The target is a nuclear transport factor 2 family protein.

Target sequence: MNTPTDTLNRYFSLSNTAGQNGQDFTELIKLFASEATITSGRGETAKGIDGIQDFFRTFFARNTELHHVWNTRRVDSTQYAVDWAVAGRSAAGKVFAITGTDTATLNADNRITSLLVEVH

Starting nanobody sequence, with each chain numbered sequentially: ELQLVESGGGLVQAGGSLTVSCAASGFTFSSYVMGWSRQAPGKERELVAWISSGGRTDYEDTVKGRFTISRDNAKNTLYLQMNSLKPEDTAMYYCARLYYSRNGKTYWGQGTQVTVSG

Modelled complex:
Amino acid sequence: MNTPTDTLNRYFSLSNTAGQNGQDFTELIKLFASEATITSGRGETAKGIDGIQDFFRTFFARNTELHHVWNTRRVDSTQYAVDWAVAGRSAAGKVFAITGTDTATLNADNRITSLLVEVH
Amino acid sequence: ELQLVESGGGLVQAGGSLTVSCAASGFTFSSYVMGWSRQAPGKERELVAWISSGGRTDYEDTVKGRFTISRDNAKNTLYLQMNSLKPEDTAMYYCARLYYSRNGKTYWGQGTQVTVSG
Repeated sequence: MNTPTDTLNRYFSLSNTAGQNGQDFTELIKLFASEATITSGRGETAKGIDGIQDFFRTFFARNTELHHVWNTRRVDSTQYAVDWAVAGRSAAGKVFAITGTDTATLNADNRITSLLVEVH
Repeated sequence: ELQLVESGGGLVQAGGSLTVSCAASGFTFSSYVMGWSRQAPGKERELVAWISSGGRTDYEDTVKGRFTISRDNAKNTLYLQMNSLKPEDTAMYYCARLYYSRNGKTYWGQGTQVTVSG
């Protein structure tokens, strides 16, 4: 039943809640392959499950409230692009709204192997 | 019980350097994402630097390349080395414990004033 789009839909849904829910955090990490990478538009790369956990723990520590909307597009057999917008609140209390595009590669088990995050 | 005590602020000339520090107690310091925020008169408080429990750092664009955040987990101390200071860096600087939780909140201390003249 799981498709690459199902994985990415779960990724963005869990991104709204995983900072406050330990089970959701665990489920978010499970969407990634064991040797996956996340690269931010600032050039930083998190590698492997430990690096990805550190990335998300820091991300959720920095952003205390997040509400995403998104649209997923297939680029090819393994690559997808997701255009997203998020309204949020930083840990300092600042309200923000930004948009971005993620580019994701998934494996045959529909786990993310590479995620590039570009904030516009 | 939880305490974050900043120190090391002061008056510095534009182009100068200053290190502020934060003594932490009442929690397991090494387990938390820590950060520095600042608030200038008439402006919103903003996060300028943060450091994960594993030591990974990042910065707000306006300070990247000039500021360095670090932590000493053995001393429960957070640092911000500020170089190439500009008048717009003038602000109250707050140490922050950033561990996100819906039932908790970001904690910060009373702050230390940094004033950049010239």

Nothing here is measured in a lab: every structure and every outcome is a computed prediction.

## Candidate 1

Problem: Would Ser52Lys/Thr57Ile/Leu98Tyr be predicted to bind better or worse than the parent sequence, meaning the best design so far?

Solution: Far worse, so the starting nanobody stays. In its CDR2, Ser52 hydrogen-bonds to target Asp54 and Thr57 grazes target Glu44, while Leu98 in CDR3 rests against target Ala61. The variant has no reliable pose. Larger side chains may crowd these sites, but no single substitution can be blamed.

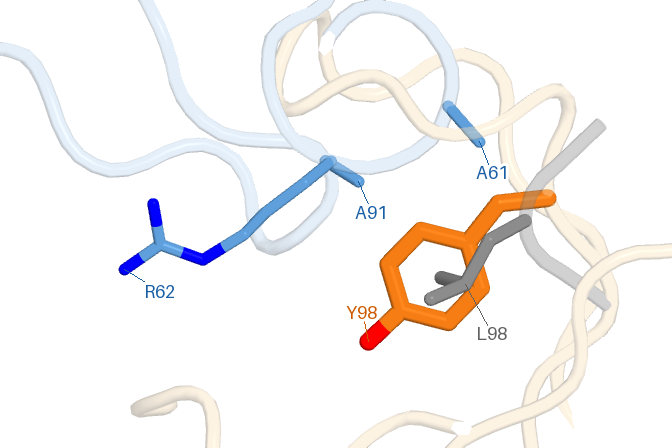
Leu98Tyr laid onto the parent's pose near target Ala61, Arg62 and Ala91, with the old side chain gray, the new one orange and target residues blue. Throughout, dashed lines are the polar contacts of just the one model drawn; the description keeps to bonds found in a majority of the models.

## Candidate 2

Problem: Does Ser101Val improve the predicted affinity?

Solution: No, predicted affinity is steady, and the parent is kept. Ser101 in CDR3 only brushes target Gly19 and Gln20, and valine brushes Gly19 alone. With so little contact, exchanging a hydroxyl for a nonpolar branch seems to matter little here.

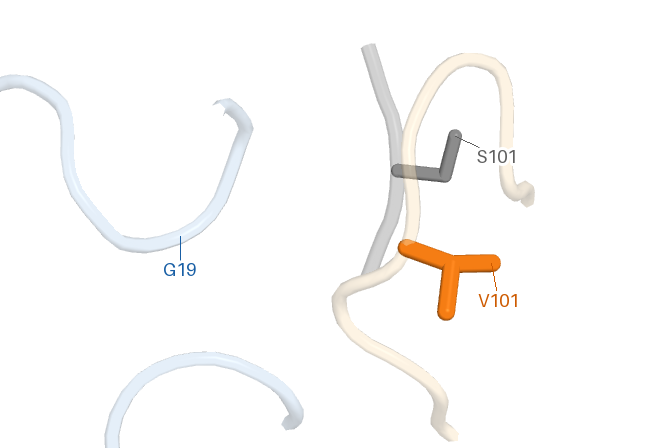
Ser101Val beside target Gly19.

## Candidate 3

Problem: Which prediction fits Tyr100Asp: better, worse or tie?

Solution: Tie, so tyrosine stays. The CDR3 ring lies against target Phe60 and Ala61, whereas aspartate finds no lasting partner. Binder Tyr99 gains packing with target Thr64, which may offset the loss, although binder Arg102 also approaches the like-charged target Arg57.

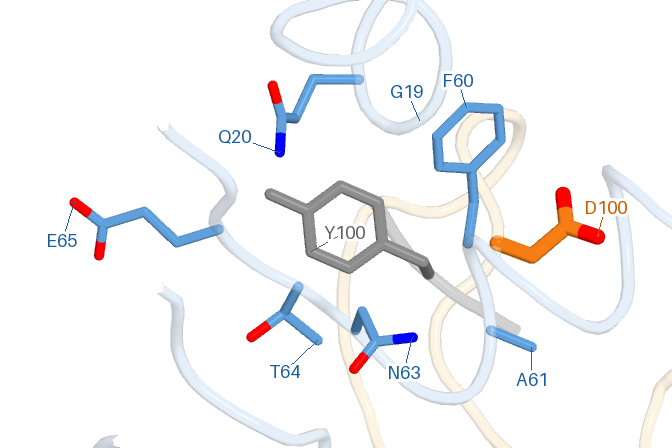
Tyr100Asp with target Phe60, Ala61 and Thr64.

## Candidate 4

Problem: Should we expect Leu98Trp to bind better or worse than the parent sequence?

Solution: Far worse, by prediction. Leucine sits against Ala61 on a target helix, and with tryptophan the nanobody cannot be confidently placed. The double ring is probably too large for this spot, as tyrosine may also be. Leu98 is retained.

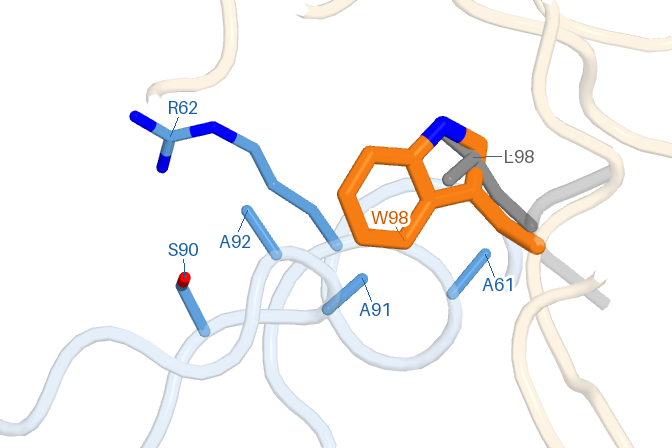
Leu98Trp laid onto the parent's pose near target Ala61, Arg62 and Ala91.

## Candidate 5

Problem: Can you tell whether Trp50Tyr/Arg56Asn/Arg102Gly improves modelled affinity?

Solution: Modelled affinity drops, and the parent stands. In CDR2, Trp50 packs against target Arg62 and Arg56 forms a salt bridge with target Asp54; in CDR3, Arg102 leans on target Gln20. All three side chains shrink and two positive charges vanish. Without a dependable pose, their effects cannot be separated.

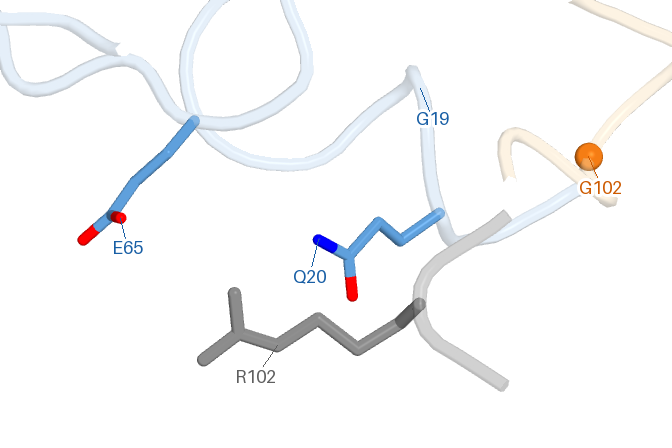
Arg102Gly laid onto the parent's pose near target Gly19, Gln20 and Glu65.

## Candidate 6

Problem: Tag the prediction for Asp58Ile as better, worse or tie.

Solution: Worse, by a wide margin, so it is dropped. Asp58 in CDR2 sits near another negative charge, target Glu44. Isoleucine would remove that repulsion, yet no convincing pose emerges. With target Arg42 and Arg62 nearby, the site may suit an acid more than a hydrocarbon.

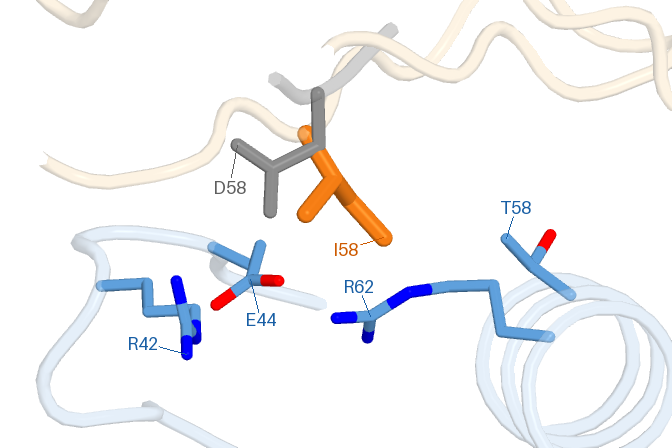
Asp58Ile among target Arg42, Glu44, Thr58 and Arg62.

## Candidate 7

Problem: Would Asp58Glu be predicted to bind better or worse than the parent sequence?

Solution: Better, and it becomes the parent sequence. Glutamate keeps the charge and adds one methylene. In place of the close approach to target Glu44, it packs along target Arg42 and forms a salt bridge with target Arg62, so the extra reach probably helps.

Neighbouring contacts shift too. Binder Tyr59 makes a backbone-to-backbone hydrogen bond with target Arg42, binder Glu60 replaces Asp61 as that arginine's salt-bridge partner, and binder Lys64 hydrogen-bonds to the backbone of target Gly41.

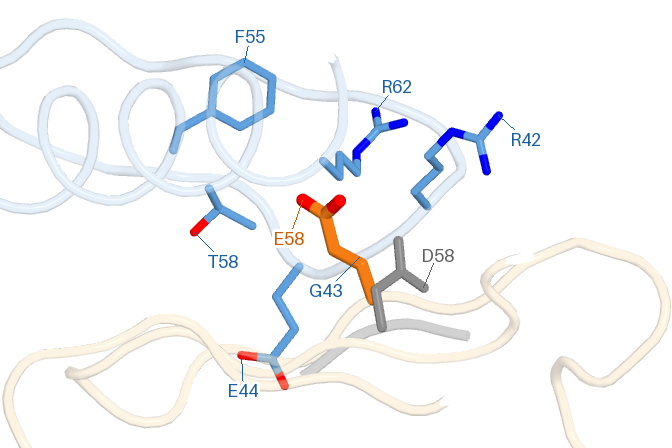
Asp58Glu among target Arg42, Glu44 and Arg62.

## Candidate 8

Problem: Does Gly54Ser/Tyr100Phe raise the computed affinity?

Solution: Yes, computed affinity improves, and both substitutions are carried forward. Gly54 in CDR2 hardly reaches target Asp54, but serine hydrogen-bonds to it. In this parent, Tyr100 lies against target Phe25, Arg57 and Phe60; phenylalanine keeps those partners and adds Gly19 and Ala61. A hydroxyl is gained beside an acid and shed in a largely nonpolar patch, and either change could explain the gain.

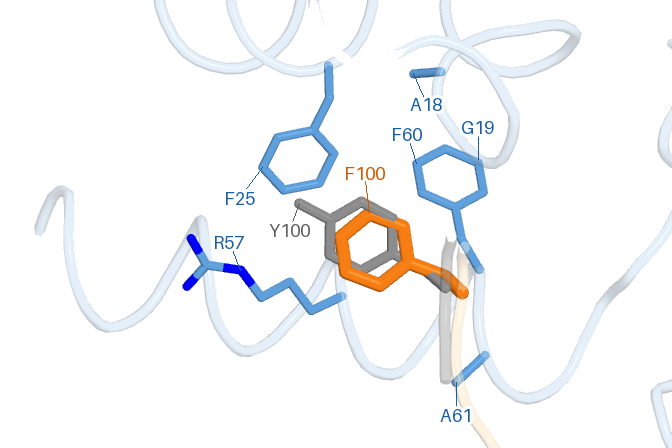
Tyr100Phe among target Gly19, Phe25, Arg57, Phe60 and Ala61.

## Candidate 9

Problem: Is the forecast for Ser52Gly/Ser54Asp better, worse or a tie?

Solution: Much worse, and both serines stay. Each hydrogen-bonds to target Asp54 in the parent. Glycine removes one hydroxyl, and aspartate replaces the other with a negative charge. Lost bonds and repulsion are plausible causes, though the variant's pose is too uncertain to confirm either.

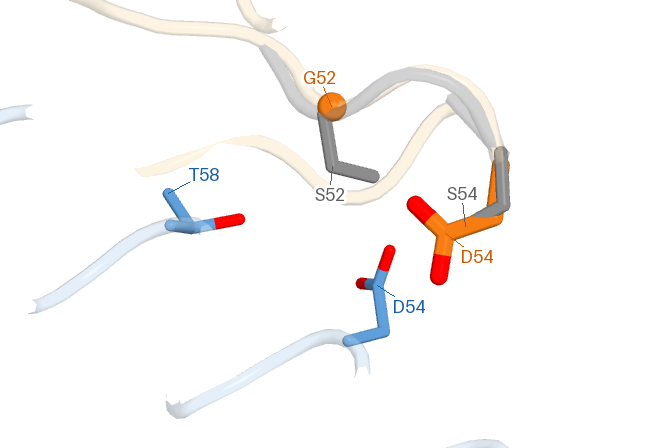
Ser52Gly/Ser54Asp laid onto the parent's pose near target Asp54 and Thr58.

## Candidate 10

Problem: Is Ser52Tyr/Ser54Thr/Arg56Gly expected to bind better or worse than the parent sequence?

Solution: Far worse, so nothing is adopted. The parent's serines hold target Asp54, while its Arg56 hydrogen-bonds to the backbone of target Glu44 and lies against target Phe55. The variant finds no trustworthy placement. Threonine keeps a hydroxyl, but tyrosine may be too bulky, and glycine has no side chain to stand in for arginine's.

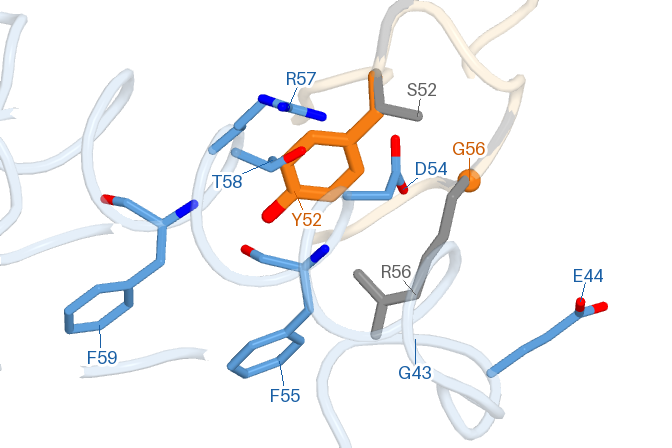
Ser52Tyr/Arg56Gly laid onto the parent's pose near target Glu44, Asp54 and Phe55.

## Candidate 11

Problem: On the current parent sequence, does Ser101Val improve predicted affinity?

Solution: No, this time it drops, and serine stays. Ser101 skims target Gly19, whereas Val101 forms a backbone-to-backbone hydrogen bond with it. The contacts do not explain the decline. The same substitution is neutral in candidate 2, so its effect appears to depend on the surrounding sequence.

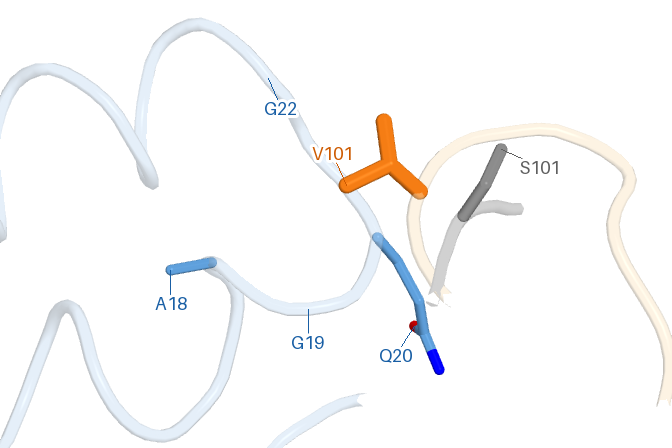
Ser101Val near target Ala18, Gly19, Gln20 and Gly22.

## Candidate 12

Problem: Label the prediction for Trp50Tyr/Glu58Asp/Phe100Tyr: better, worse or tie.

Solution: Worse, and greatly so; the parent is unchanged. Its Trp50 rests on target Thr58 and Arg62, its Glu58 engages target Arg42 and Arg62, and its Phe100 occupies the patch around target Phe25 and Phe60. The variant lacks a credible pose. Shortening Glu58 probably contributes, given candidate 7, but the ring changes may also cost something.

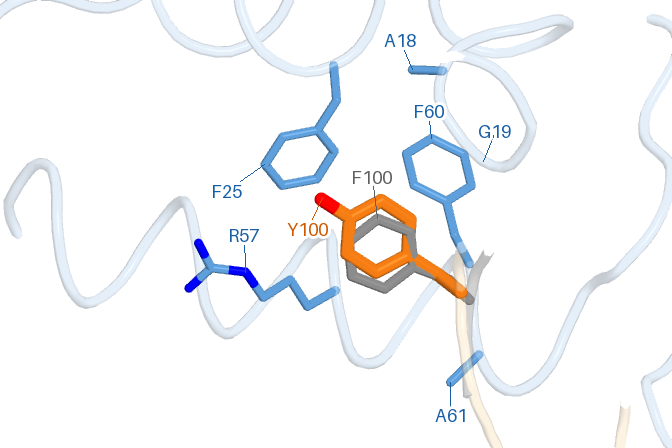
Phe100Tyr with target Phe25, Arg57 and Phe60.

## Candidate 13

Problem: Would Phe100Asp be modelled as binding better or worse than the parent sequence?

Solution: Worse, so phenylalanine remains. Aspartate gives up the ring's packing against target Gly19, Phe25, Arg57, Phe60 and Ala61 and makes no stable contact. Binder Tyr99 again picks up target Thr64, but binder Tyr59 and Glu60 lose their bonds to target Arg42. Aspartate may cost more here than in candidate 3 because this parent has more to lose.

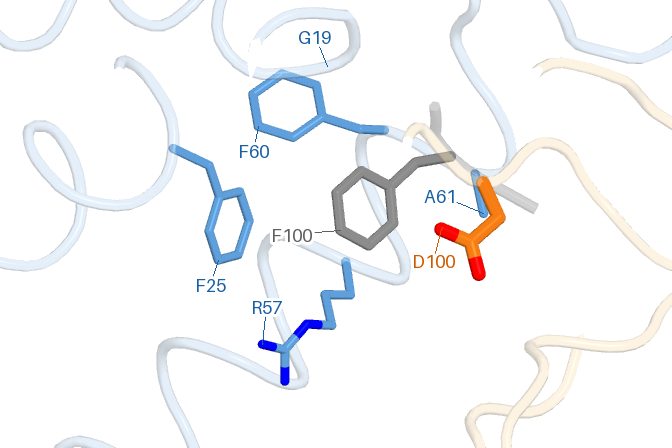
Phe100Asp with target Gly19, Phe25, Arg57, Phe60 and Ala61.

## Candidate 14

Problem: Would you say Glu58Ile/Tyr59Asp/Tyr99Asn improves computed affinity?

Solution: No, computed affinity falls steeply, and the set is discarded. In the parent, Glu58 pairs with target Arg62, Tyr59 bonds through its backbone to target Arg42, and Tyr99 lightly touches target Ala61. No secure pose remains. Isoleucine at 58 is a suspect, given candidate 6, although it is not isolated here.

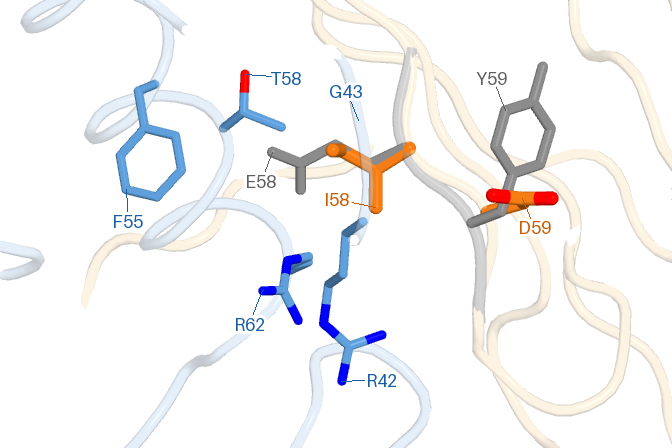
Glu58Ile/Tyr59Asp laid onto the parent's pose near target Arg42, Gly43 and Arg62.

## Candidate 15

Problem: Choose better, worse or tie as the prediction for Arg56Ile/Thr57Val/Phe100Trp.

Solution: Worse by a long way, and the parent holds. Isoleucine cannot reproduce the hydrogen bond from binder Arg56 to the backbone of target Glu44. Binder Thr57 only skirts the target's loop from Arg42 to Glu44, and tryptophan may overfill the site of binder Phe100. The variant cannot be placed reliably, so the cause stays open.

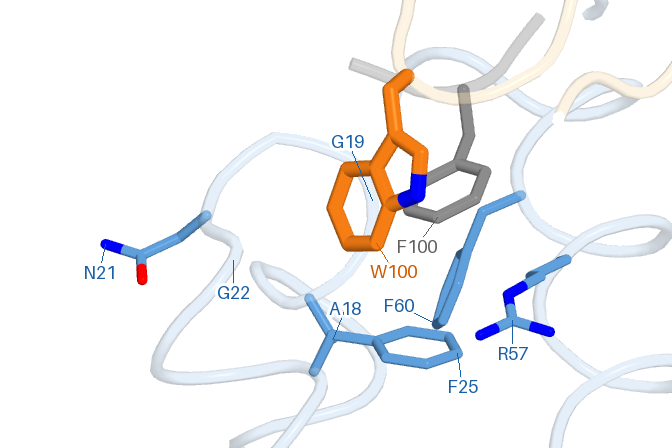
Phe100Trp near target Gly19, Phe25, Arg57 and Phe60.

## Candidate 16

Problem: Is Tyr99Gly/Ser101Val/Arg102Gly predicted to bind better or worse than the parent sequence?

Solution: Better, and all three CDR3 substitutions enter the parent sequence. Position 99 grazes target Ala61 both before and after. Ser101 and Arg102 make only glancing contact around target Gly19, whereas Val101 packs against target Phe25 and Gly102 forms a backbone-to-backbone hydrogen bond with target Gly19.

Meanwhile, binder Phe100 loses its packing with target Phe25, Arg57 and Phe60. The glycines may let the loop bend so that valine reaches a nonpolar partner. That would fit Ser101Val bringing no gain alone, but the credit belongs to the set.

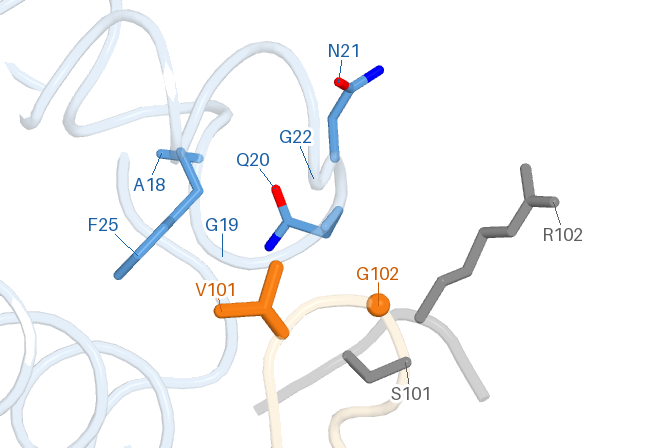
Ser101Val/Arg102Gly near target Gly19, Gln20 and Phe25.

## Candidate 17

Problem: Does Trp50Tyr/Arg56Asn/Val101Ala improve the expected affinity?

Solution: No, expected affinity drops sharply, and the parent is kept. Tyr50 preserves packing with target Thr58 and Arg62 and adds a hydrogen bond to Arg62, but loses tryptophan's contact with target Arg42. Asn56 scarcely reaches target Asp54, forfeiting arginine's salt bridge there and its bond to the backbone of target Glu44. Ala101 still meets target Phe25.

Binder Tyr59, Glu60 and Lys64 also lose their bonds to target Arg42 and Gly41, and binder Glu58 nears the like-charged target Glu44. The damage therefore seems centred around CDR2.

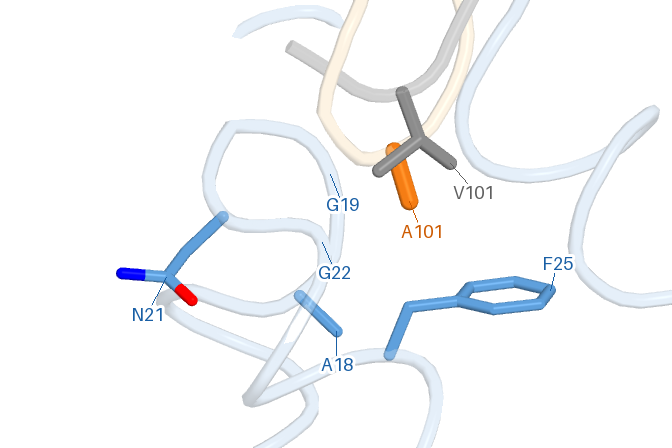
Val101Ala near target Gly19, Gly22 and Phe25.

## Candidate 18

Problem: Tag the modelled outcome of Trp50Tyr/Arg56Ser/Val101Gly as better, worse or tie.

Solution: Far worse, so none is kept. Tyr50 again trades packing with target Arg42 for a hydrogen bond to target Arg62, and Ser56 loses arginine's bonds. Gly101 bonds to the backbone of target Gly19, leaving target Phe25 to binder Phe100.

Binder Glu58 gains a salt bridge with target Arg42 but approaches target Glu44. Binder Leu47, Ser52 and Tyr59 lose their contacts with target Arg62, Asp54 and Arg42, respectively. The new bonds apparently cannot repay such widespread losses.

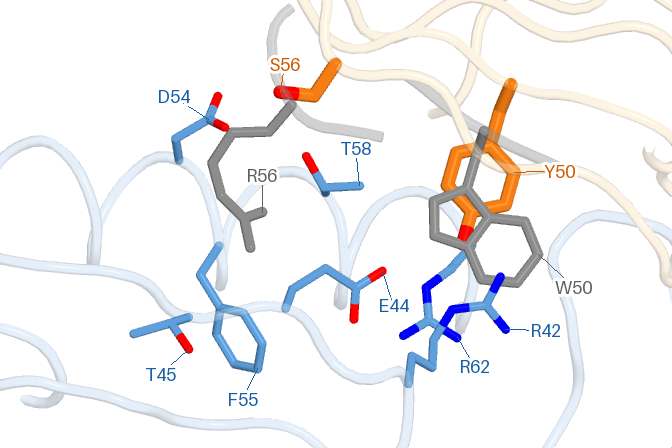
Trp50Tyr/Arg56Ser among target Arg42, Glu44, Asp54, Thr58 and Arg62.

## Candidate 19

Problem: Would Arg56Ser/Gly99Tyr/Val101Thr be predicted to bind better or worse than the parent sequence?

Solution: Far worse, and the parent stands. Serine is probably too short to span target Glu44 and Asp54 as Arg56 does. Tyrosine may stiffen CDR3 near target Ala61, and threonine adds a hydroxyl where valine meets target Phe25. With no dependable pose, these remain inferences.

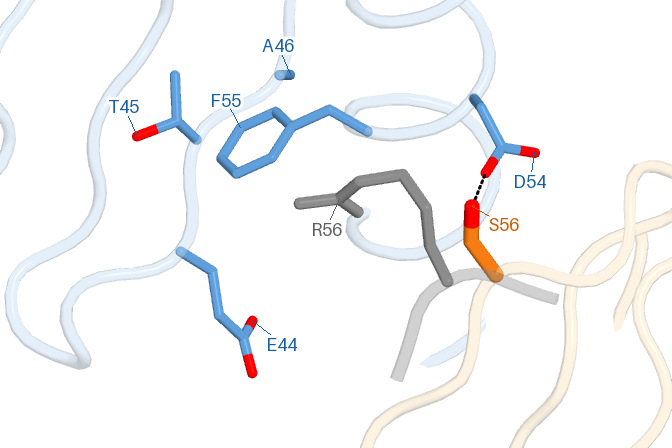
Arg56Ser laid onto the parent's pose near target Glu44, Asp54 and Phe55.

## The final design

The best design overall is candidate 16, predicted to bind far better than the start, with a confidently modelled interface. It carries Gly54Ser/Asp58Glu/Tyr99Gly/Tyr100Phe/Ser101Val/Arg102Gly.

Final sequence: ELQLVESGGGLVQAGGSLTVSCAASGFTFSSYVMGWSRQAPGKERELVAWISSSGRTEYEDTVKGRFTISRDNAKNTLYLQMNSLKPEDTAMYYCARLGFVGNGKTYWGQGTQVTVSG

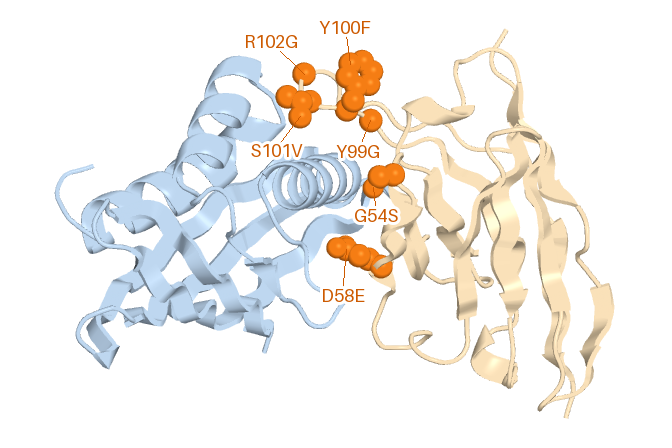
The whole final complex, with the target pale blue, the binder pale orange and side chains that differ from the start as orange spheres.

The predictions favor a CDR2 that complements the target's charges. Small hydroxyl side chains at binder positions 52 and 54 bond to target Asp54, and a long, positive Arg56 links that acid with the backbone of target Glu44. Position 58 does best with glutamate, which joins binder Tyr59, Glu60 and Lys64 along the target's Gly41 and Arg42.

Against the target helix bearing Thr58, Ala61 and Arg62, the favored design uses nonpolar packing from binder Val33, Leu47, Trp50 and Leu98. Its framework residues Glu44, Arg45 and Trp108 cover the patch of target Ala91, Ala92 and Lys94. In CDR3, the predictions favor a nonpolar side chain on target Phe25, supplied by Phe100 or, with glycines at 99 and 102, by Val101.

They disfavor a bulky ring at binder position 98, isoleucine at 58, and aspartate in place of a well-packed Phe100. Every candidate that replaces Trp50, Ser52, Ser54 or Arg56 also fares worse, though always with several substitutions at once, so the predictions support keeping these residues as a group.